# Antibody Fv mutations against a sigma 54 modulation/S30EA-like protein

The target was the sigma 54 modulation/S30EA-like ribosomal protein from Actinocorallia, possibly a single domain of it.

Target sequence: MGPVTVHPGNRITPAMAAHAEARVAELLDGLGEPVLDATVRLSVLPDRGLPRPARARVSVRLRGRRVRAHAQAASPHGAVELMRARLAERLLRLG

Starting Fv, numbered sequentially along each chain: VH: QVQLQQSGAELMKPGASVKISCKATGYIFTYYALAWVKQRPGHGLEWIGEINPGNGNTNYNEKFKGKATFTADTSSNTAYMQLSSLTSEDSAVYYCARTLSNNRIYAYWGQGTTLTVSS VL: DIQMTQTTSSLSASLGDRVTISCRASQDISNYLNWYQQKPDGTVKLLIYYASLLRSGVPSRFSGSGSGTDYSLTISNLEQEDIATYFCQQAYSTPVTFGGGTKLEIK

Predicted starting complex, target first:
Amino acid sequence: MGPVTVHPGNRITPAMAAHAEARVAELLDGLGEPVLDATVRLSVLPDRGLPRPARARVSVRLRGRRVRAHAQAASPHGAVELMRARLAERLLRLG
Amino acid sequence: QVQLQQSGAELMKPGASVKISCKATGYIFTYYALAWVKQRPGHGLEWIGEINPGNGNTNYNEKFKGKATFTADTSSNTAYMQLSSLTSEDSAVYYCARTLSNNRIYAYWGQGTTLTVSS
Amino acid sequence: DIQMTQTTSSLSASLGDRVTISCRASQDISNYLNWYQQKPDGTVKLLIYYASLLRSGVPSRFSGSGSGTDYSLTISNLEQEDIATYFCQQAYSTPVTFGGGTKLEIK
Repeated sequence: MGPVTVHPGNRITPAMAAHAEARVAELLDGLGEPVLDATVRLSVLPDRGLPRPARARVSVRLRGRRVRAHAQAASPHGAVELMRARLAERLLRLG
Repeated sequence: QVQLQQSGAELMKPGASVKISCKATGYIFTYYALAWVKQRPGHGLEWIGEINPGNGNTNYNEKFKGKATFTADTSSNTAYMQLSSLTSEDSAVYYCARTLSNNRIYAYWGQGTTLTVSS
Repeated sequence: DIQMTQTTSSLSASLGDRVTISCRASQDISNYLNWYQQKPDGTVKLLIYYASLLRSGVPSRFSGSGSGTDYSLTISNLEQEDIATYFCQQAYSTPVTFGGGTKLEIK
């Protein structure tokens, strides 16, 4: 039972949820401090006309702080990768 | 950094029991399952089973039920596998491995423990 | 139990070559397929997970592909350090099962 929980929304397959879990877990393993929990929300909006209908959000709780990131993309895979990149940037806290 | 440090090589006689340890550092021990894997020449890698140190739940490969018993000590961050009624077929290298998350992707592996069972 | 088959047990190639190692599952495993490298000293490392995702820190010359029952690991521009045995592993169901391994040697 790892610290990452994925909440798949509309149009998210079990395989995509598993992929999101693995990608976030890999990033958090590289972190030098304990992660208390991490929640990922992933969904695809049904409107065919939207250019970036996939959405990914993450909230990571650390001791004494919470870090969030989000992204939108054309596909769930793209949203997860962009969200992961933004999360990594925020976790480094390089001013 | 995540590390799994296993106990040293064992030389055992048939009929004995042995307990192999896997000490975990660098992460929250109760958050990740640990698996045990057997490697013999000619038999490849065999999954023995897994333990969740957070709740003590185990899942054994049916082939190894009655042979292997898993425990975990959360005060020392150490997982154990006991092998009973040893035979020459138990001679192998044994690994512990940690999952990446709630999955069976083994992101970190111990160095292996060689068990030799001979008369 | 899901059987994992690597039909090539040993493979020789030259430095700089591109090699492909195959893995077949006895049933559809929906990309729940991982690849591991075991060095001659026994050290085991995860290379690829979920069929095609590269583990952080693994050189980009490694790639994974496939779906359903048929999966492959490709090593481009083979280097001396790639001498190892490569195992596939399904994570679709328990018991977890591994392929028999493909030993890669450089001639």

All structures and outcomes here were computed predictions, and none came from an assay.

## Trial 1: heavy R98→H

Heavy R98→H was predicted to perform far worse than the starting design, the first reference. At the base of CDR-H3, R98 had formed a salt bridge with target D29, and the mutant could not be placed reliably. Histidine is shorter and mostly neutral, so it probably could not replace that pairing.

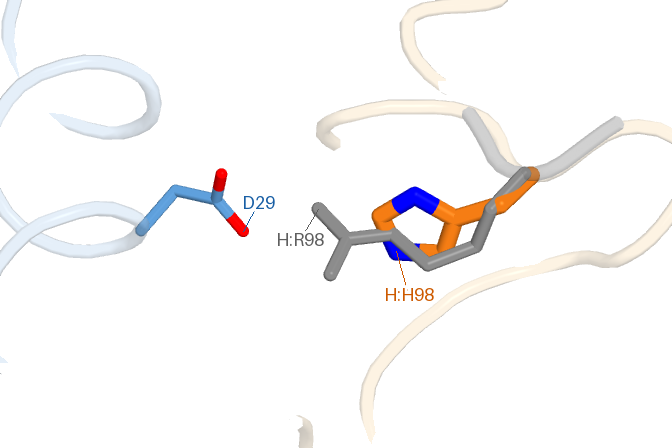
Heavy R98→H beside target D29, with the old side chain gray, the new one orange and target residues blue. Each close-up shows one of several predicted models, with close polar atoms joined by dashes; the discussion ignores those that don't recur across predictions.

## Trial 2: heavy I105→L / light Y49→L

Heavy I105→L / light Y49→L was predicted to reduce affinity sharply. Heavy I105 had only grazed target A22, whereas framework residue light Y49 had covered target A22, R23 and E26. The mutant's binding mode was uncertain. Losing the broad aromatic ring seemed the likelier cause, though neither mutation was tried alone.

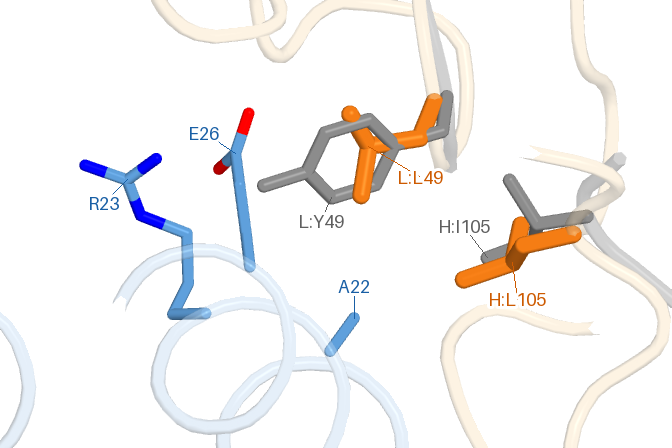
Light Y49→L / heavy I105→L with target A22, R23 and E26.

## Trial 3: heavy S101→P / light L54→I

Swapping in heavy S101→P / light L54→I gave a much weaker predicted binder. Heavy S101 in CDR-H3 had hydrogen-bonded to target E21, while light L54 had merely brushed target R23. No dependable complex emerged. Proline donates no hydrogen bond and constrains the backbone, which may explain the loss, but the light mutation could have contributed.

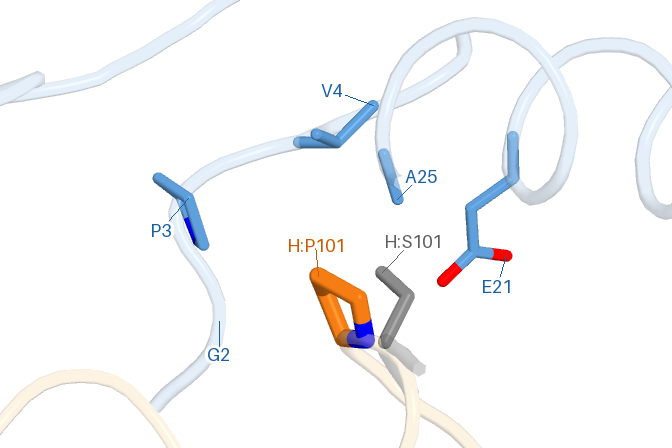
Heavy S101→P with target G2, P3, V4, E21 and A25.

## Trial 4: heavy R98→H / Y108→R

Predicted binding after heavy R98→H / Y108→R was far worse than the reference's. Both original residues had met target D29, and the model found no convincing arrangement without them. An arginine at heavy 108 evidently did not compensate for the one removed from 98. Since heavy R98→H was already damaging alone, the effect of Y108→R remained unknown.

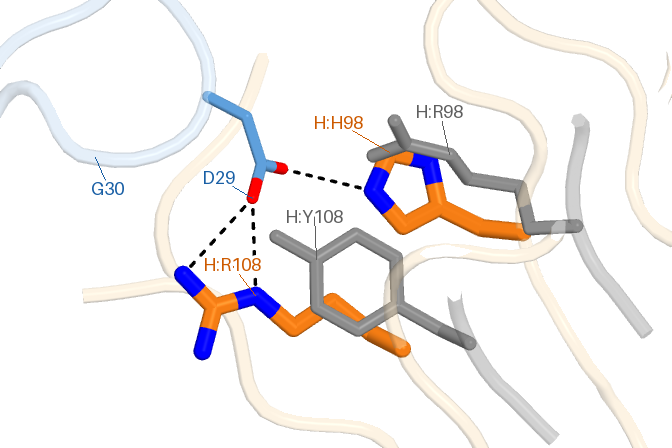
Heavy Y108→R / R98→H near target D29 and G30.

## Trial 5: heavy S101→N

Heavy S101→N outperformed the reference in the prediction and replaced it. Asparagine kept the hydrogen bond to target E21, added one to the backbone of target V4, and nestled against target G2, V4 and A25. Its longer amide apparently bridged the target's N-terminal strand and helix. That seemed to outweigh the hydrogen bonds that neighboring heavy N102 lost to target G2 and E21.

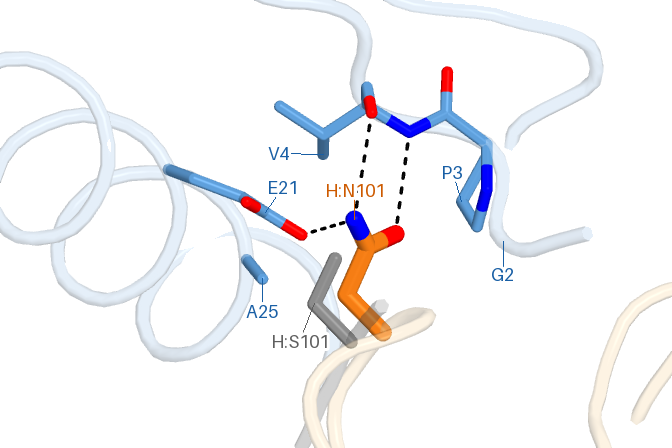
Heavy S101→N among target G2, P3, V4, E21 and A25.

## Trial 6: heavy I105→T / Y108→F and light Y32→D / Y50→W

Heavy I105→T / Y108→F with light Y32→D / Y50→W was predicted to lower affinity greatly. Light Y32 and Y50 had both rested on target A18, heavy Y108 on target D29, and heavy I105 lightly on target A22. The mutant had no trustworthy placement. A charge and a bulkier ring beside the small, nonpolar A18 were plausible liabilities, but neither was isolated.

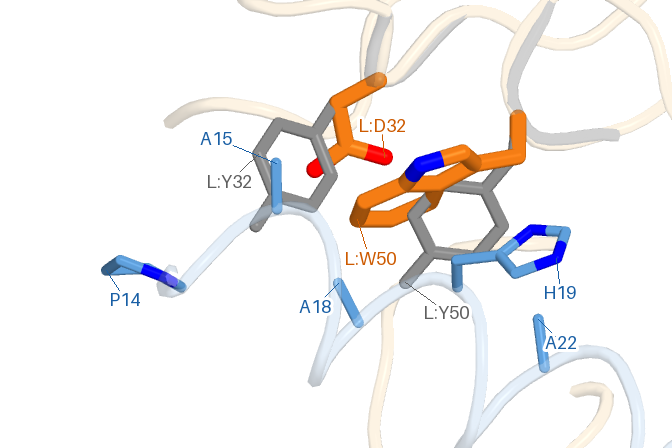
Light Y50→W / Y32→D, laid onto the earlier design's pose, with target P14, A15, A18, H19 and A22.

## Trial 7: heavy Y108→F / light L53→Q

Swapping in heavy Y108→F / light L53→Q left predicted binding about the same, and the reference stayed. Heavy F108 still lay against target D29, and light Q53 against target H19 and R23. Light Y49 gained a hydrogen bond to target E26. The heavy 108 hydroxyl thus seemed dispensable here, and light 53 tolerant of a polar residue.

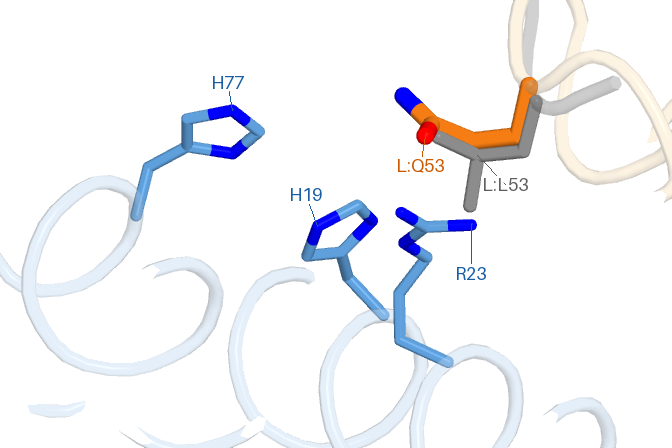
Light L53→Q with target H19, R23 and H77.

## Trial 8: heavy I28→F / R98→N / L100→N / Y108→K

Modelled binding after heavy I28→F / R98→N / L100→N / Y108→K fell far below the reference's. Heavy I28 had touched target P34, L100 had covered target A22, A25 and E26, and R98 and Y108 had engaged target D29. The new complex was too uncertain to interpret. Removing a salt bridge and a hydrophobic contact together was probably costly.

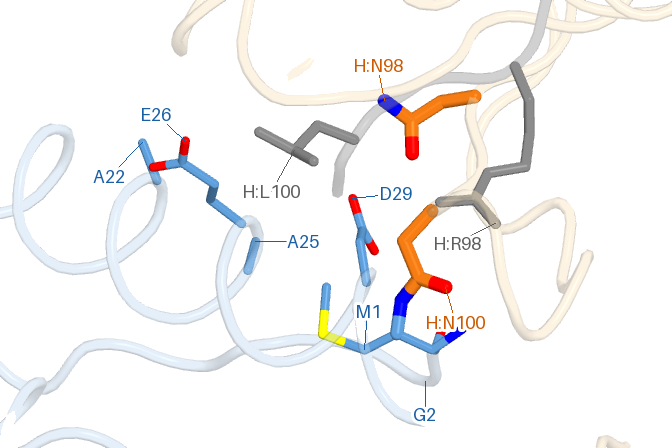
Heavy L100→N / R98→N with target M1, G2, A22, A25, E26 and D29.

## Trial 9: heavy Y31→F / N102→T and light Y32→F / Y50→H

Heavy Y31→F / N102→T with light Y32→F / Y50→H was predicted to outperform the reference and became the new one. In CDR-H1, heavy F31 kept target L36 but gave up target P3 and a backbone hydrogen bond with target G2. Heavy T102 retained target M1 and added hydrogen bonds to target E21. Light F32 stayed on target A18, while light H50 shifted from A18 to target H19. The new bonds to E21 may have helped, but the gain belonged to the whole set.

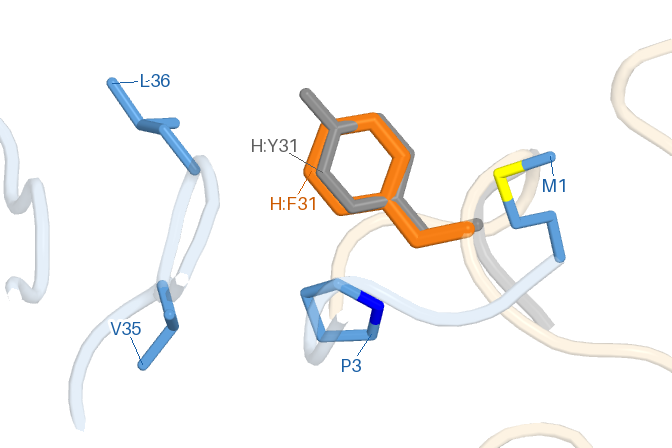
Heavy Y31→F with target M1, P3, V35 and L36.

## Trial 10: heavy N101→V / light R55→N

Heavy N101→V / light R55→N was expected to reduce affinity severely. Valine could not make heavy N101's side-chain hydrogen bonds to target V4 and E21. In CDR-L2, asparagine lacked the charge for the salt bridge that light R55 had made with target D29. No reliable binding mode appeared, and either loss could have been responsible.

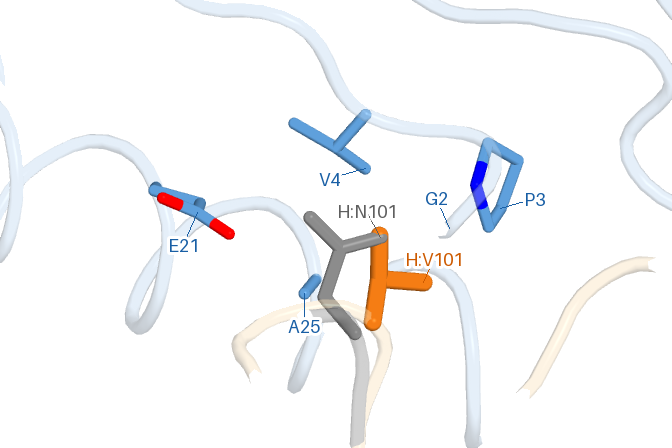
Heavy N101→V, laid onto the earlier design's pose, with target G2, P3, V4, E21 and A25.

## Trial 11: heavy N101→G / T102→N and light S30→D / H50→Y

Swapping in heavy N101→G / T102→N with light S30→D / H50→Y made a far weaker predicted binder. Heavy G101 only skimmed target M1, E21 and A25, and heavy N102 kept its backbone bond to E21 without threonine's side-chain bond. Light Y50 remained on target H19, and light D30 newly grazed target A15. Small gains elsewhere, including a light Y49 bond to target E26, did not compensate. Emptying the heavy 101 site was the likeliest cause.

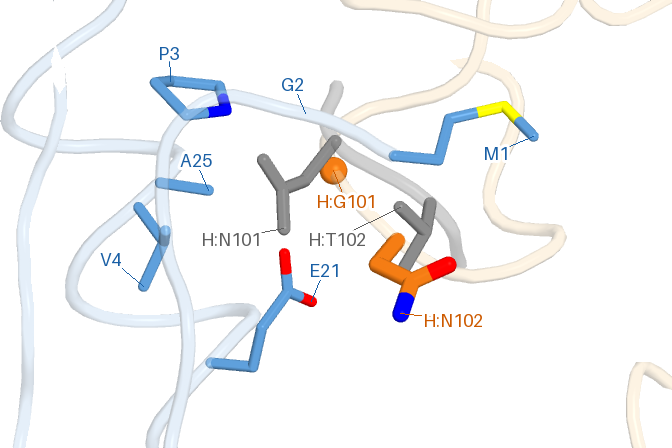
Heavy N101→G / T102→N with target M1, G2, P3, V4, E21 and A25.

## Trial 12: heavy Y32→G / T102→G and light L53→R / S56→T

Computed binding after heavy Y32→G / T102→G with light L53→R / S56→T was much worse than the reference's. The glycines removed side chains that had met target P3, M1 and E21. Light L53 had lain against target H19 and R23, where arginine risked charge repulsion, and light S56 had bonded to target E26 through its backbone. With no dependable structure, these effects could not be separated.

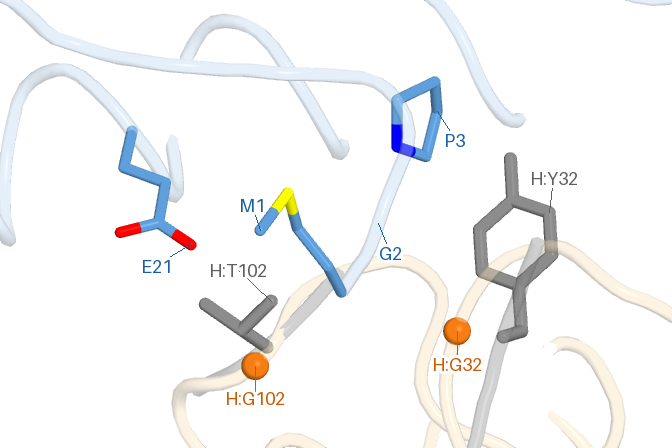
Heavy T102→G / Y32→G, laid onto the earlier design's pose, with target M1, G2, P3 and E21.

## Trial 13: light R55→S

Light R55→S was predicted to underperform the reference. Serine lost the salt bridge to target D29 and only just reached target E26. D29 also lost its contact with heavy L100 and its hydrogen bond with heavy Y108. New contacts from light Y49 and S56 to target E26, and from heavy L100 to target A22, may have softened the loss.

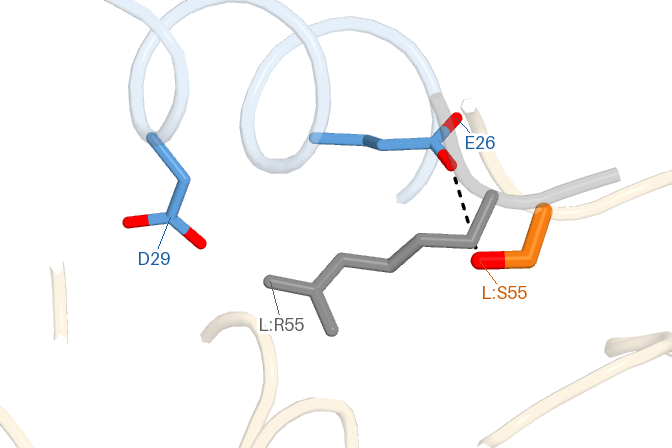
Light R55→S near target E26 and D29.

## Trial 14: heavy R104→H / light L53→F

Heavy R104→H / light L53→F was predicted to enhance affinity and was carried forward as the reference. Neither residue at heavy 104 contacted the target consistently. Light F53 met target H19 and R23 as leucine had, but its flat ring may have suited those planar side chains better. Nearby, light H50 gained a hydrogen bond to H19, and light F32 reached target A15. An indirect contribution from heavy H104 remained possible.

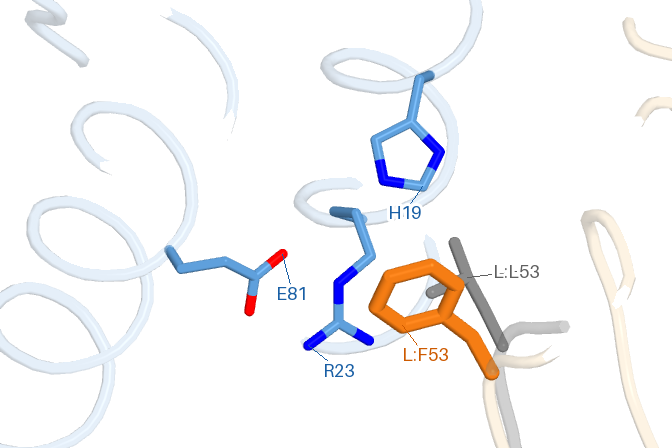
Light L53→F with target H19, R23 and E81.

## Trial 15: heavy N101→M

Swapping in heavy N101→M left a much weaker predicted binder. Methionine lay against target P3, V4 and A25 but lost the hydrogen bonds to V4 and target E21. Heavy T102 also left target M1, heavy N103 lost its bond to E21, and light H50 its bond to target H19. Nonpolar bulk apparently could not substitute for the amide.

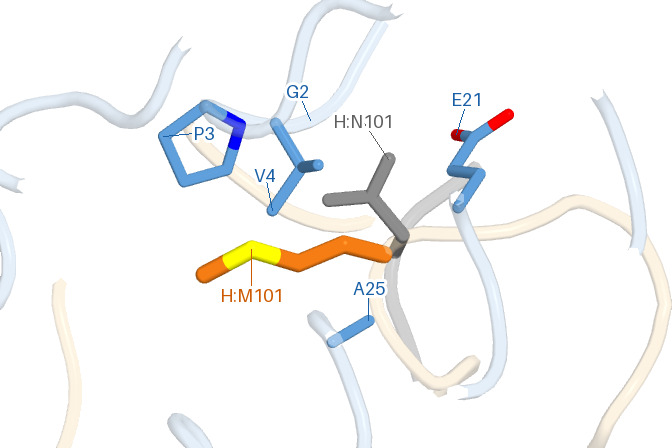
Heavy N101→M with target G2, P3, V4, E21 and A25.

## Trial 16: heavy F31→Y and light H50→Y / F53→L / R55→K

Predicted binding after heavy F31→Y with light H50→Y / F53→L / R55→K was far below the reference's. Heavy Y31 added contact with target P3 and a hydrogen bond to the target V35 backbone. Light Y50, however, left target H19 for P14 and A15, and light L53 traded target R23 for A18. Light K55 paired with target E26 instead of D29. This rearrangement of CDR-L2 probably outweighed the heavy-chain additions, suggesting that positive charge alone was insufficient at light 55.

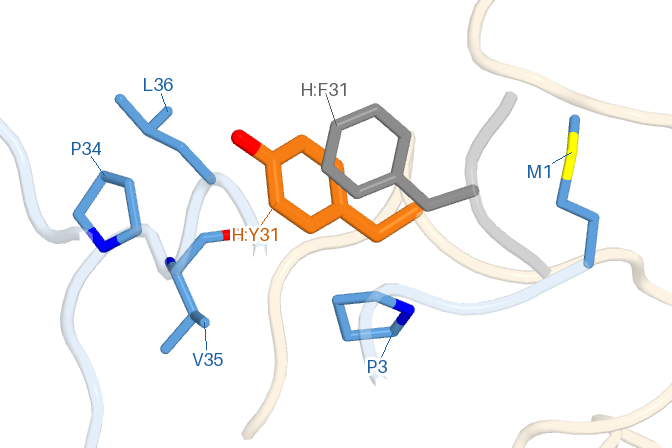
Heavy F31→Y with target M1, P3, P34, V35 and L36.

## Trial 17: heavy L100→N

Heavy L100→N was predicted to underperform the reference by a wide margin. Leucine had spanned target A25, E26 and D29, whereas asparagine touched only D29. Heavy N103 and Y108 lost their hydrogen bonds to target E21 and D29, respectively, and light F32 left target A15. A hydrophobic side chain on this helix face appeared to steady the wider interface.

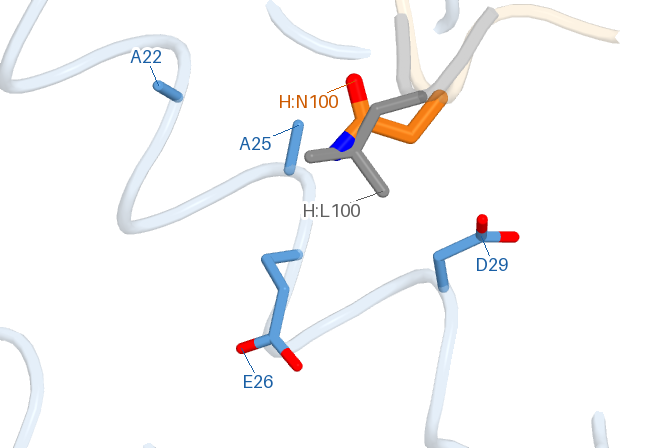
Heavy L100→N with target A22, A25, E26 and D29.

## The resulting design

The best design came from trial 14 and carried heavy Y31→F / S101→N / N102→T / R104→H with light Y32→F / Y50→H / L53→F. Its interface was modelled with confidence, and it was predicted to bind far better than the starting design.

Final sequence: VH: QVQLQQSGAELMKPGASVKISCKATGYIFTFYALAWVKQRPGHGLEWIGEINPGNGNTNYNEKFKGKATFTADTSSNTAYMQLSSLTSEDSAVYYCARTLNTNHIYAYWGQGTTLTVSS VL: DIQMTQTTSSLSASLGDRVTISCRASQDISNFLNWYQQKPDGTVKLLIYHASFLRSGVPSRFSGSGSGTDYSLTISNLEQEDIATYFCQQAYSTPVTFGGGTKLEIK

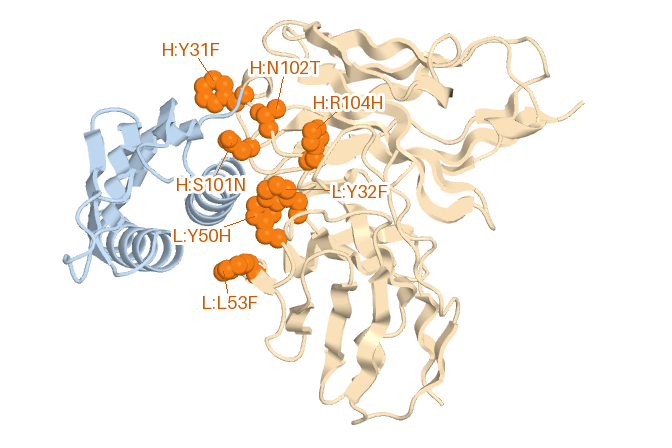
The whole final complex, with the target pale blue, the binder pale orange and side chains differing from the start as orange spheres.

## What the predictions favored

The predictions favored a binder that lay along the target helix from A15 to D29 and also held the N-terminal strand. Single mutations gave the firmest guidance. Heavy 101 preferred asparagine, which bonded to both the target V4 backbone and E21. Heavy 100 preferred hydrophobic leucine against target A25, E26 and D29. Arginines at heavy 98 and light 55 supplied salt bridges to target D29.

Evidence from combined mutations was less certain. It favored light-chain rings along the helix: F32 at target A15 and A18, H50 and F53 around target H19, and Y49 across target A22, R23 and E26. On the heavy chain, I28, F31, Y32 and T102 met target P34, L36, P3 and M1, respectively.

The predictions argued against replacing either arginine at target D29, putting a polar amide at heavy 100, or using a side chain unable to hydrogen-bond at heavy 101.